A nanobody against a putative quinol monooxygenase from Asaia

The surface covered by this nanobody lay toward the C-terminal end of a putative quinol monooxygenase from Asaia. It combined a helical stretch, bearing both nonpolar and acidic side chains, with a short loop and the strand that followed it.

Target sequence: MRKRSDSGPSPKRRIFLSAKSCVSAIVTVADDHHSACCTLLRDIAVLARQDAGCLRFVVYEDRENRGRFAINEEWEDEVSLQHHLETDHVLKVFDEIGKLGGKIENMWCAIVE

Starting nanobody: QVQLQESGGGLVQAGGSLRLSCVASGRTISNDLNVWFRQAPGKERKFVAAIIDRFTFYAESVKGRFTISRDNAKNTVHLQMNSLKPEDTAVYYCHSWDLSEGKQYWGKGTQVTVSS

Computed backbone of the complex, before any changes:
């Protein structure tokens, strides 16, 4: 719960520091690639949570559509998300999903408060 | 039909600059993962730079020298190449990955030759 009163930095500095960056993504692979994609997404979730500025990284699989996954991410700021996206483990995950013929639907989000 | 057409390649002396352009037709590429790759003779195709949404990425060998950008109004991706080295000599390929449909599109490439 964020406090309303704040004795911290000037308004310009607070605005700069408070911009969370979020991603909501859907990854879909063919049924026979389900297990490979699940492993891939489990592994990236472990690594992403160790990346600086990661506040949340959760992977769900759609119970009605095997091979359809939801990924929800929260990052402290755009810089943190940028650094995460540049990591070898993210680049490898994109490459591997591509090799599986997977589809990725990204939403570049802000939190609705 | 979707087409990607590269331009701006050529012969340049080391230390010079070139600006590559990739114009897309048949679909809008602003929501794609847009990538430049390069392939030197006898070598594997290698990643150079990419742009997705507002984020840009660079191979370590080109950081600080190359800049990827996108002009959505012209459906065009650019690669500004400064401080060129003979090692940058390659065919440069434009790549557009429609992530939501899982479809990838490639240009035919443009030659960049950097003389010492």
């Amino acid at each position: 719960m964020r406090k309303r009163s704040d004795s911290g930095p000037s308004p310009k500095r607070r605005i700069f520091l408070s911009a969370k960056s979020c991603v909501s993504a859907i990854v879909t692979v063919a049924d026979d690639h389900h297990s490979a994609c699940c492993t891939l997404l489990r592994d990236i979730a472990v690594l992403a949570r160790q990346d600086a500025g990661c506040l949340r990284f959760v992977v769900y699989e759609d119970r009605e559509n095997r091979g359809r996954f939801a990924i929800n991410e929260e990052w402290e700021d755009e810089v943190s998300l940028q650094h995460h996206l540049e990591t070898d483990h993210v680049l490898k995950v994109f490459d591997e999903i591509g090799k599986l013929g997977g589809k990725i639907e990204n939403m570049w989000c802000a939190i609705v408060e | 039909q979707v087409q990607l057409q590269e331009s701006g390649g050529g012969l340049v002396q080391a230390g010079g600059s070139l600006r590559l352009s990739c114009v897309a037709s048949g679909r809008t590429i602003s929501n794609d993962l847009n990538v430049w790759f390069r392939q030197a003779p006898g070598k594997e195709r290698k990643f150079v730079a990419a742009i997705i949404d507002r984020f840009t990425f660079y191979a370590e060998s080109v950081k600080g020298r190359f800049t990827i950008s996108r002009d959505n109004a012209k459906n065009t991706v650019h690669l500004q190449m400064n401080s060129l080295k003979p090692e940058d000599t390659a065919v440069y390929y434009c790549h557009s990955w429609d992530l939501s449909e899982g479809k990838q599109y490639w240009g035919k490439g443009t030659q960049v030759t950097v003389s010492s």

All structures and effects described here were computed, with each verdict resting on a score for the predicted interface and none on an experiment. Residues are numbered sequentially along each chain, without an antibody numbering scheme.

In the starting model, the nanobody's CDR2 lay against target L81, Q82, L85, E86 and W108, and its R54 formed a salt bridge with target E78. In CDR3, W97 rested on target F94 and G98, while L99 and S100 made backbone hydrogen bonds with target I104. This design was the current lead at the outset.

The L33R mutant, altered in CDR1, scored below the starting design. Leucine had only grazed target F94, whereas arginine packed against it. The added contact may have been outweighed by the cost of placing a charge beside a nonpolar patch, and leucine was kept.

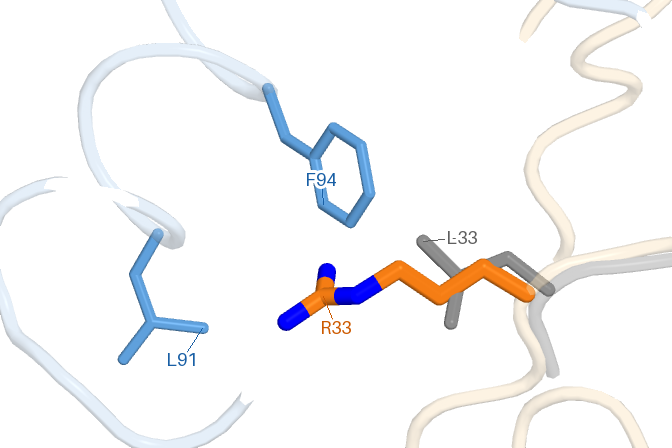
L33R near target L91 and F94, with the old side chain in gray, the new one in orange and target residues in blue. These views use one predicted model apiece and draw its polar contacts as dashes; only those that persist from model to model count as bonds in the text.

In CDR2, F57I was predicted to improve binding greatly. Isoleucine lay against target L85 and E86 as phenylalanine had, and the nanobody's framework residue K63 gained a salt bridge with E86. The smaller, branched side chain probably preserved the nonpolar contact while letting the charged pair approach. This mutant became the current lead.

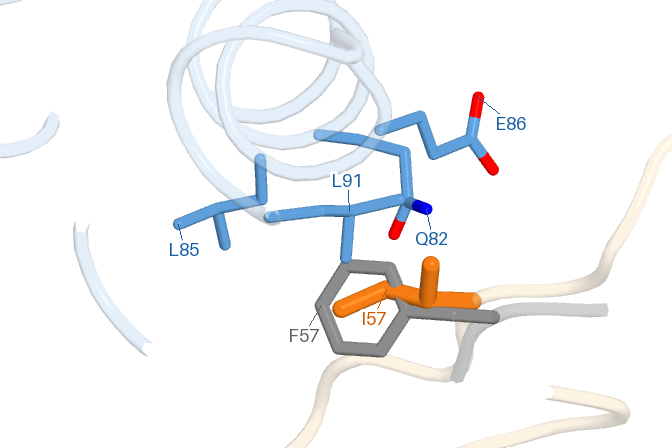
F57I with target Q82, L85, E86 and L91.

The CDR3 substitution E101P was far inferior by the score and was dropped. Both glutamate and proline made only glancing contact with target K103. Elsewhere in the loop, W97 gained contact with target I104 and L99 lost target F94. These shifts hardly explain so large a penalty, although proline's restricted backbone may have strained the loop.

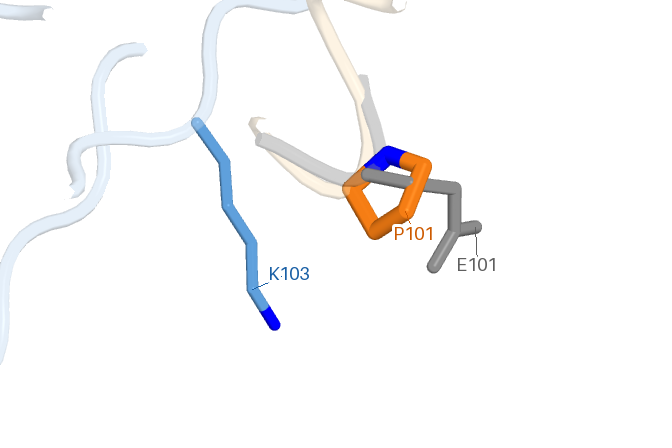
E101P beside target K103.

L99A scored far below the current lead. The leucine had packed against target F94 and I104 while its backbone bonded to I104, and with alanine no reliable arrangement of the complex was found. Alanine can make the same backbone bond, so the missing nonpolar bulk was the likelier cause. Leucine stayed.

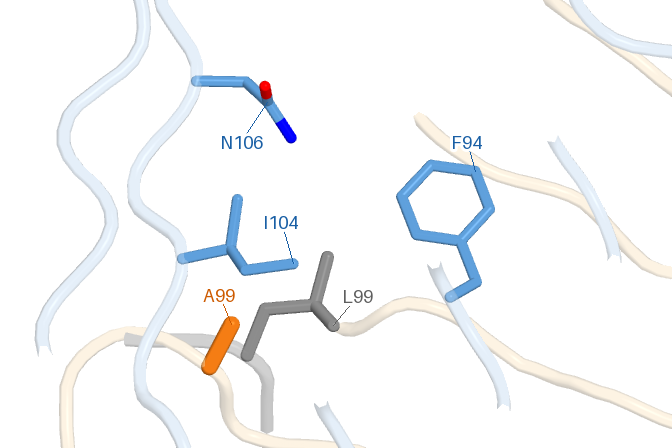
L99A with target F94, I104 and N106.

G102A in the nanobody was superior by the score. The glycine had merely brushed the target's G102 and K103, but alanine settled against K103. Its methyl group presumably supplied a little contact surface and may also have steadied CDR3. The substitution joined F57I in the current lead.

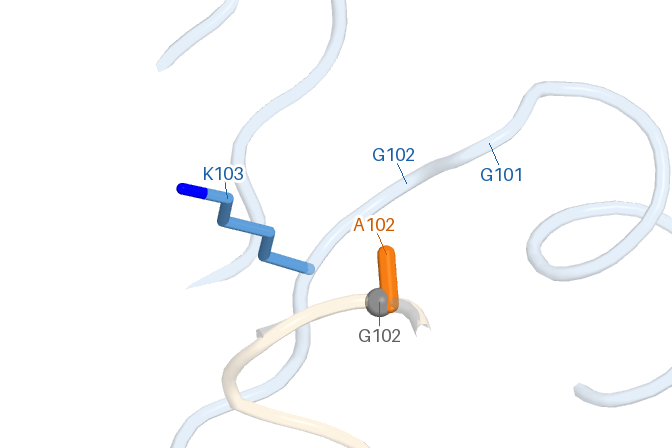
Nanobody G102A with the target's G101, G102 and K103.

I57W was predicted to impair binding severely. Tryptophan kept the contact with target E86 but lost L85. The salt bridge from nanobody K63 disappeared, as did the packing of L33 on target F94 and of A102 on target K103. With isoleucine outscoring both aromatic residues, the site appeared too cramped for a large ring, and I57 was retained.

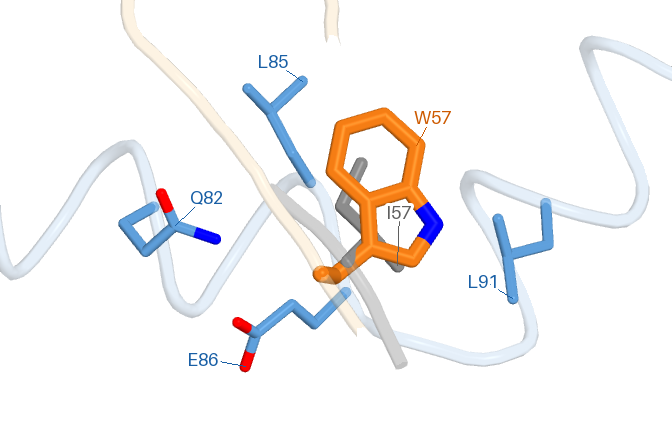
I57W with target Q82, L85, E86 and L91.

A mutant combining R54S, W97F and A102G scored far below the current lead and was discarded. It could not be placed on the target with confidence. Serine removed the arginine that had bonded to target S21 and E78, phenylalanine shrank the ring covering target F94 and G98, and glycine removed the methyl group against target K103. The loss could not be apportioned among the three.

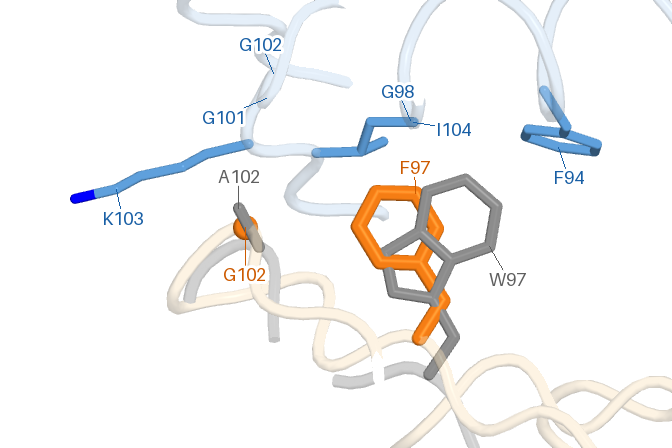
Nanobody W97F and A102G with the target's F94, G98, G101, G102, K103 and I104.

T56V left the score about level, and threonine was kept. Both residues made a backbone hydrogen bond with target Q82. Such a bond needs no particular side chain, which probably explains why exchanging a hydroxyl for a methyl group mattered so little.

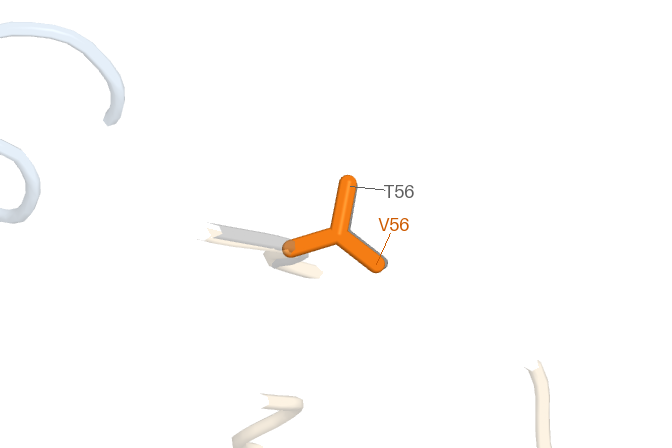
T56V, with no target residue close enough to be drawn.

F55W was likewise predicted to leave binding essentially unchanged. Tryptophan preserved the phenylalanine's contacts with target L81, Q82, L85 and W108 and extended to E78. Meanwhile nanobody R54 stopped packing on E78, and L99 drew away from target F94. The site seemed to accept either aromatic ring, with gains and losses cancelling, and F55 remained.

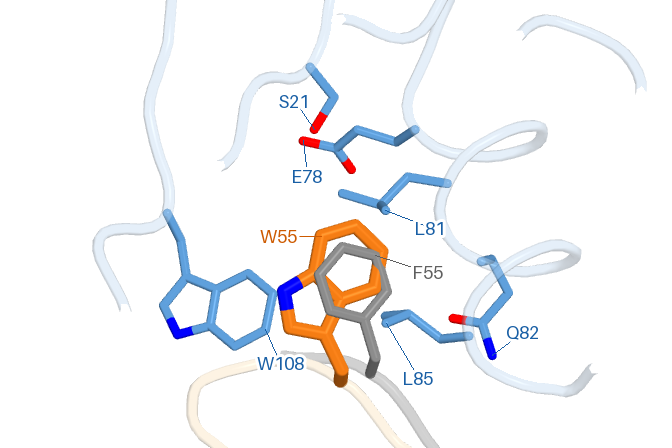
F55W among target S21, E78, L81, Q82, L85 and W108.

The A102P mutant was far inferior by the score. Proline kept the alanine's contact with target K103 and added the target's G102, but nanobody S100 lost its backbone hydrogen bond with target I104. The ring probably forced CDR3 into a shape less able to pair with the target strand, so alanine stayed.

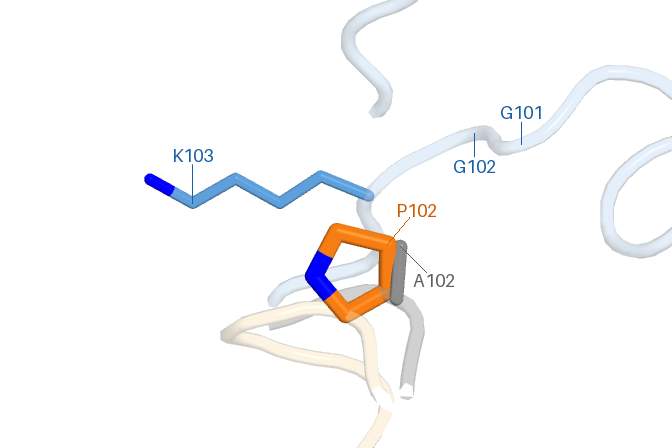
Nanobody A102P with the target's G101, G102 and K103.

The combination of I52L, R54Q and T56R scored above the current lead. Leucine lay on target W108 as isoleucine had, and R56 kept the backbone bond with target Q82. Glutamine gave up the arginine's links to target S21 and E78 and packed on W108 instead. Nanobody D53 gained a hydrogen bond to W108, and Y58 a backbone hydrogen bond with target E86, while L99 lost target F94 and S100 lost its bond with target I104. A better seating of CDR2 may have outweighed the losses in CDR3, though no single substitution could be credited. All three were carried forward.

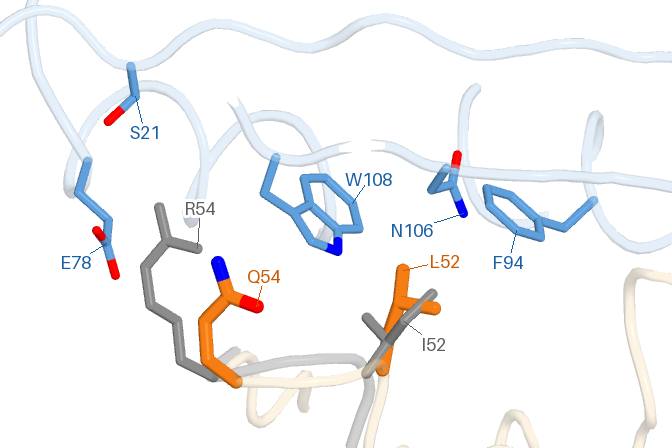
R54Q and I52L with target S21, E78, F94, N106 and W108.

The reversion Q54R scored about the same as the current lead, which kept glutamine. Arginine traded the contact with target W108 for its former bonds to S21 and E78. Nanobody L99 and S100 recovered their lost contacts, while D53 lost its hydrogen bond to W108. The two arrangements appeared equivalent, suggesting that the preceding gain came from I52L, T56R or both.

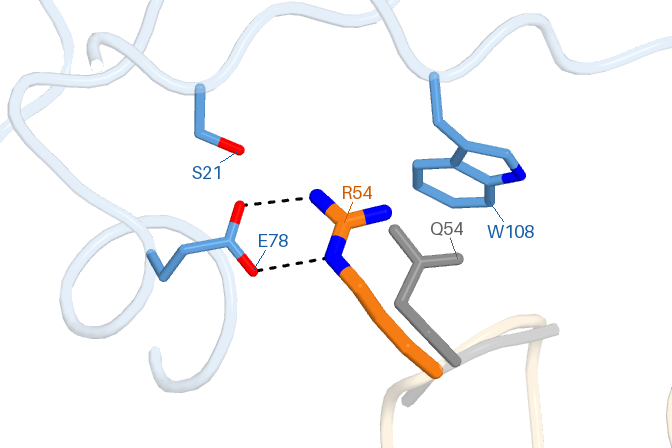
Q54R with target S21, E78 and W108.

L52K was predicted to impair binding sharply and was set aside. Leucine had rested on target W108, and the lysine mutant yielded no dependable model of the complex. Since isoleucine and leucine had both fitted here, the likely difficulty was a charge confined in a nonpolar site.

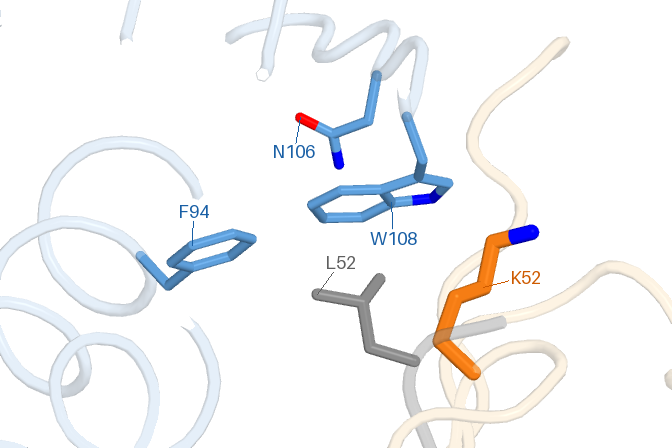
L52K laid onto the earlier design's pose, with target F94, N106 and W108.

S100D made no appreciable difference to the score and was not adopted. Serine and aspartate both only skimmed target K103, I104 and E105. The new negative charge formed no salt bridge with K103, and seemingly suffered little from the nearby E105.

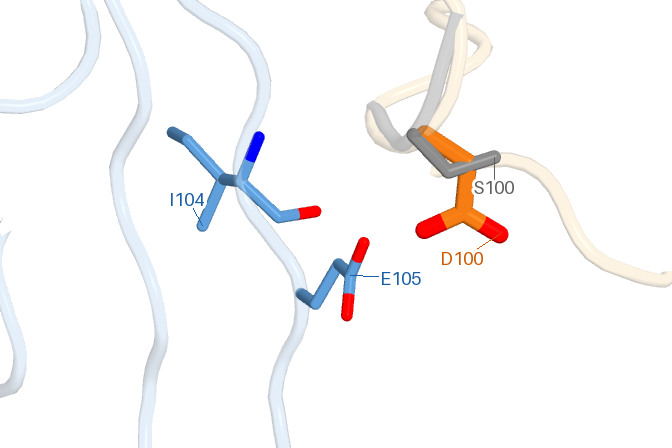
S100D beside target I104 and E105.

With S100N the score again held level, and serine remained. Asparagine made the same faint contacts with target K103, I104 and E105. The tolerance of three small polar residues suggested that this side chain faced mostly toward solvent.

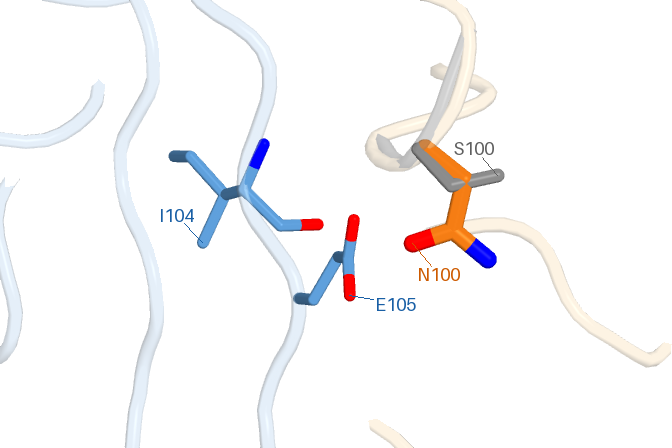
S100N beside target I104 and E105.

E101L scored on a par with the current lead, and glutamate stayed. Leucine, like glutamate, scarcely reached target K103. The negative charge thus seemed dispensable, which supported the view that proline had done its harm here through the backbone.

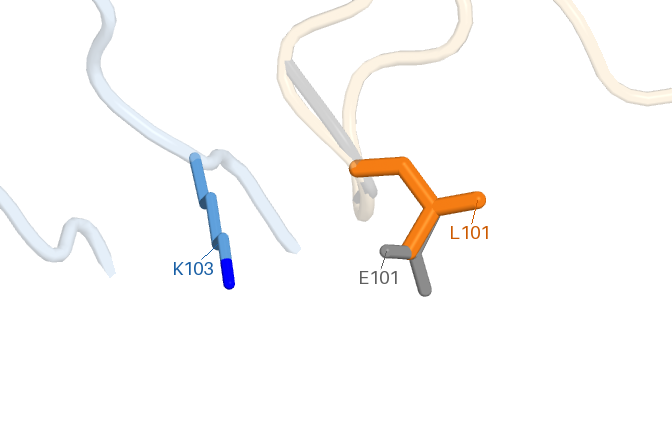
E101L beside target K103.

L99K scored far below the current lead and was rejected. Lysine retained both the packing and the backbone bond with target I104. Around it, nanobody L52 met target F94, W97 met target I97, and A102 shifted from target K103 to G101. These contacts alone do not explain the drop, but a charge near F94 and I104 would be costly to strip of water.

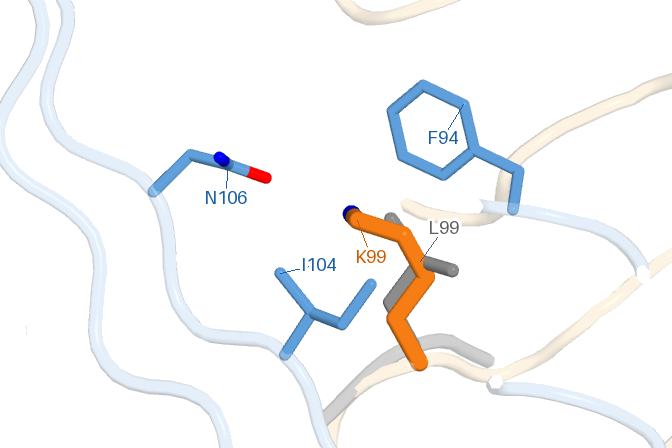
L99K with target F94, I104 and N106.

L99S was also far inferior by the score, and leucine was retained. The packing and backbone bond with target I104 gave way to a complex that could not be modelled with confidence. Together with alanine and lysine, serine implied that this position needed a side chain both sizeable and nonpolar.

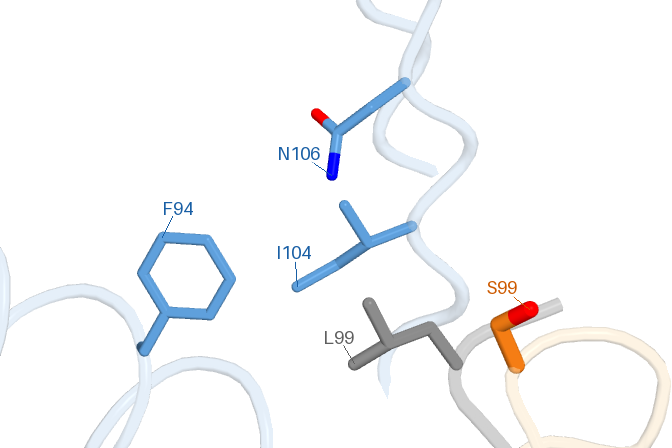
L99S laid onto the earlier design's pose, with target F94, I104 and N106.

The best design overall carried I52L, R54Q, T56R, F57I and G102A. It scored far above the starting nanobody, and its interface was predicted with confidence.

Final nanobody: QVQLQESGGGLVQAGGSLRLSCVASGRTISNDLNVWFRQAPGKERKFVAAILDQFRIYAESVKGRFTISRDNAKNTVHLQMNSLKPEDTAVYYCHSWDLSEAKQYWGKGTQVTVSS

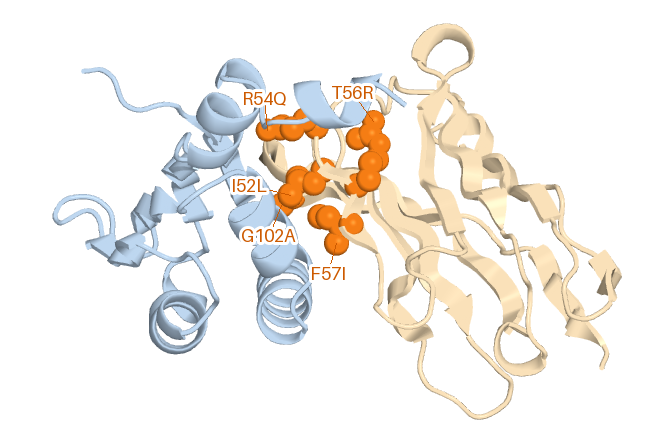
The whole final complex, with the target in pale blue, the nanobody in pale orange and the side chains that differ from the start as orange spheres.

The predictions favored a binder that covered the target's nonpolar patches with closely fitting side chains. In CDR2, this meant an aliphatic residue at 52 against target W108, phenylalanine or tryptophan at 55 against target L81, Q82, L85 and W108, and isoleucine at 57 against target L85 and E86, where nanobody K63 supplied a salt bridge. In CDR3, it meant leucine at 99, packed and backbone-bonded to target I104, and alanine at 102 against target K103. W97 covered target F94, G98 and I104, though it was never varied alone.

The predictions allowed more freedom at nanobody positions 54 and 56, and at 100 and 101 on the rim. They disfavored positive charge at 33, 52 and 99, small side chains at 99, aromatic bulk at 57, and proline at 101 or 102.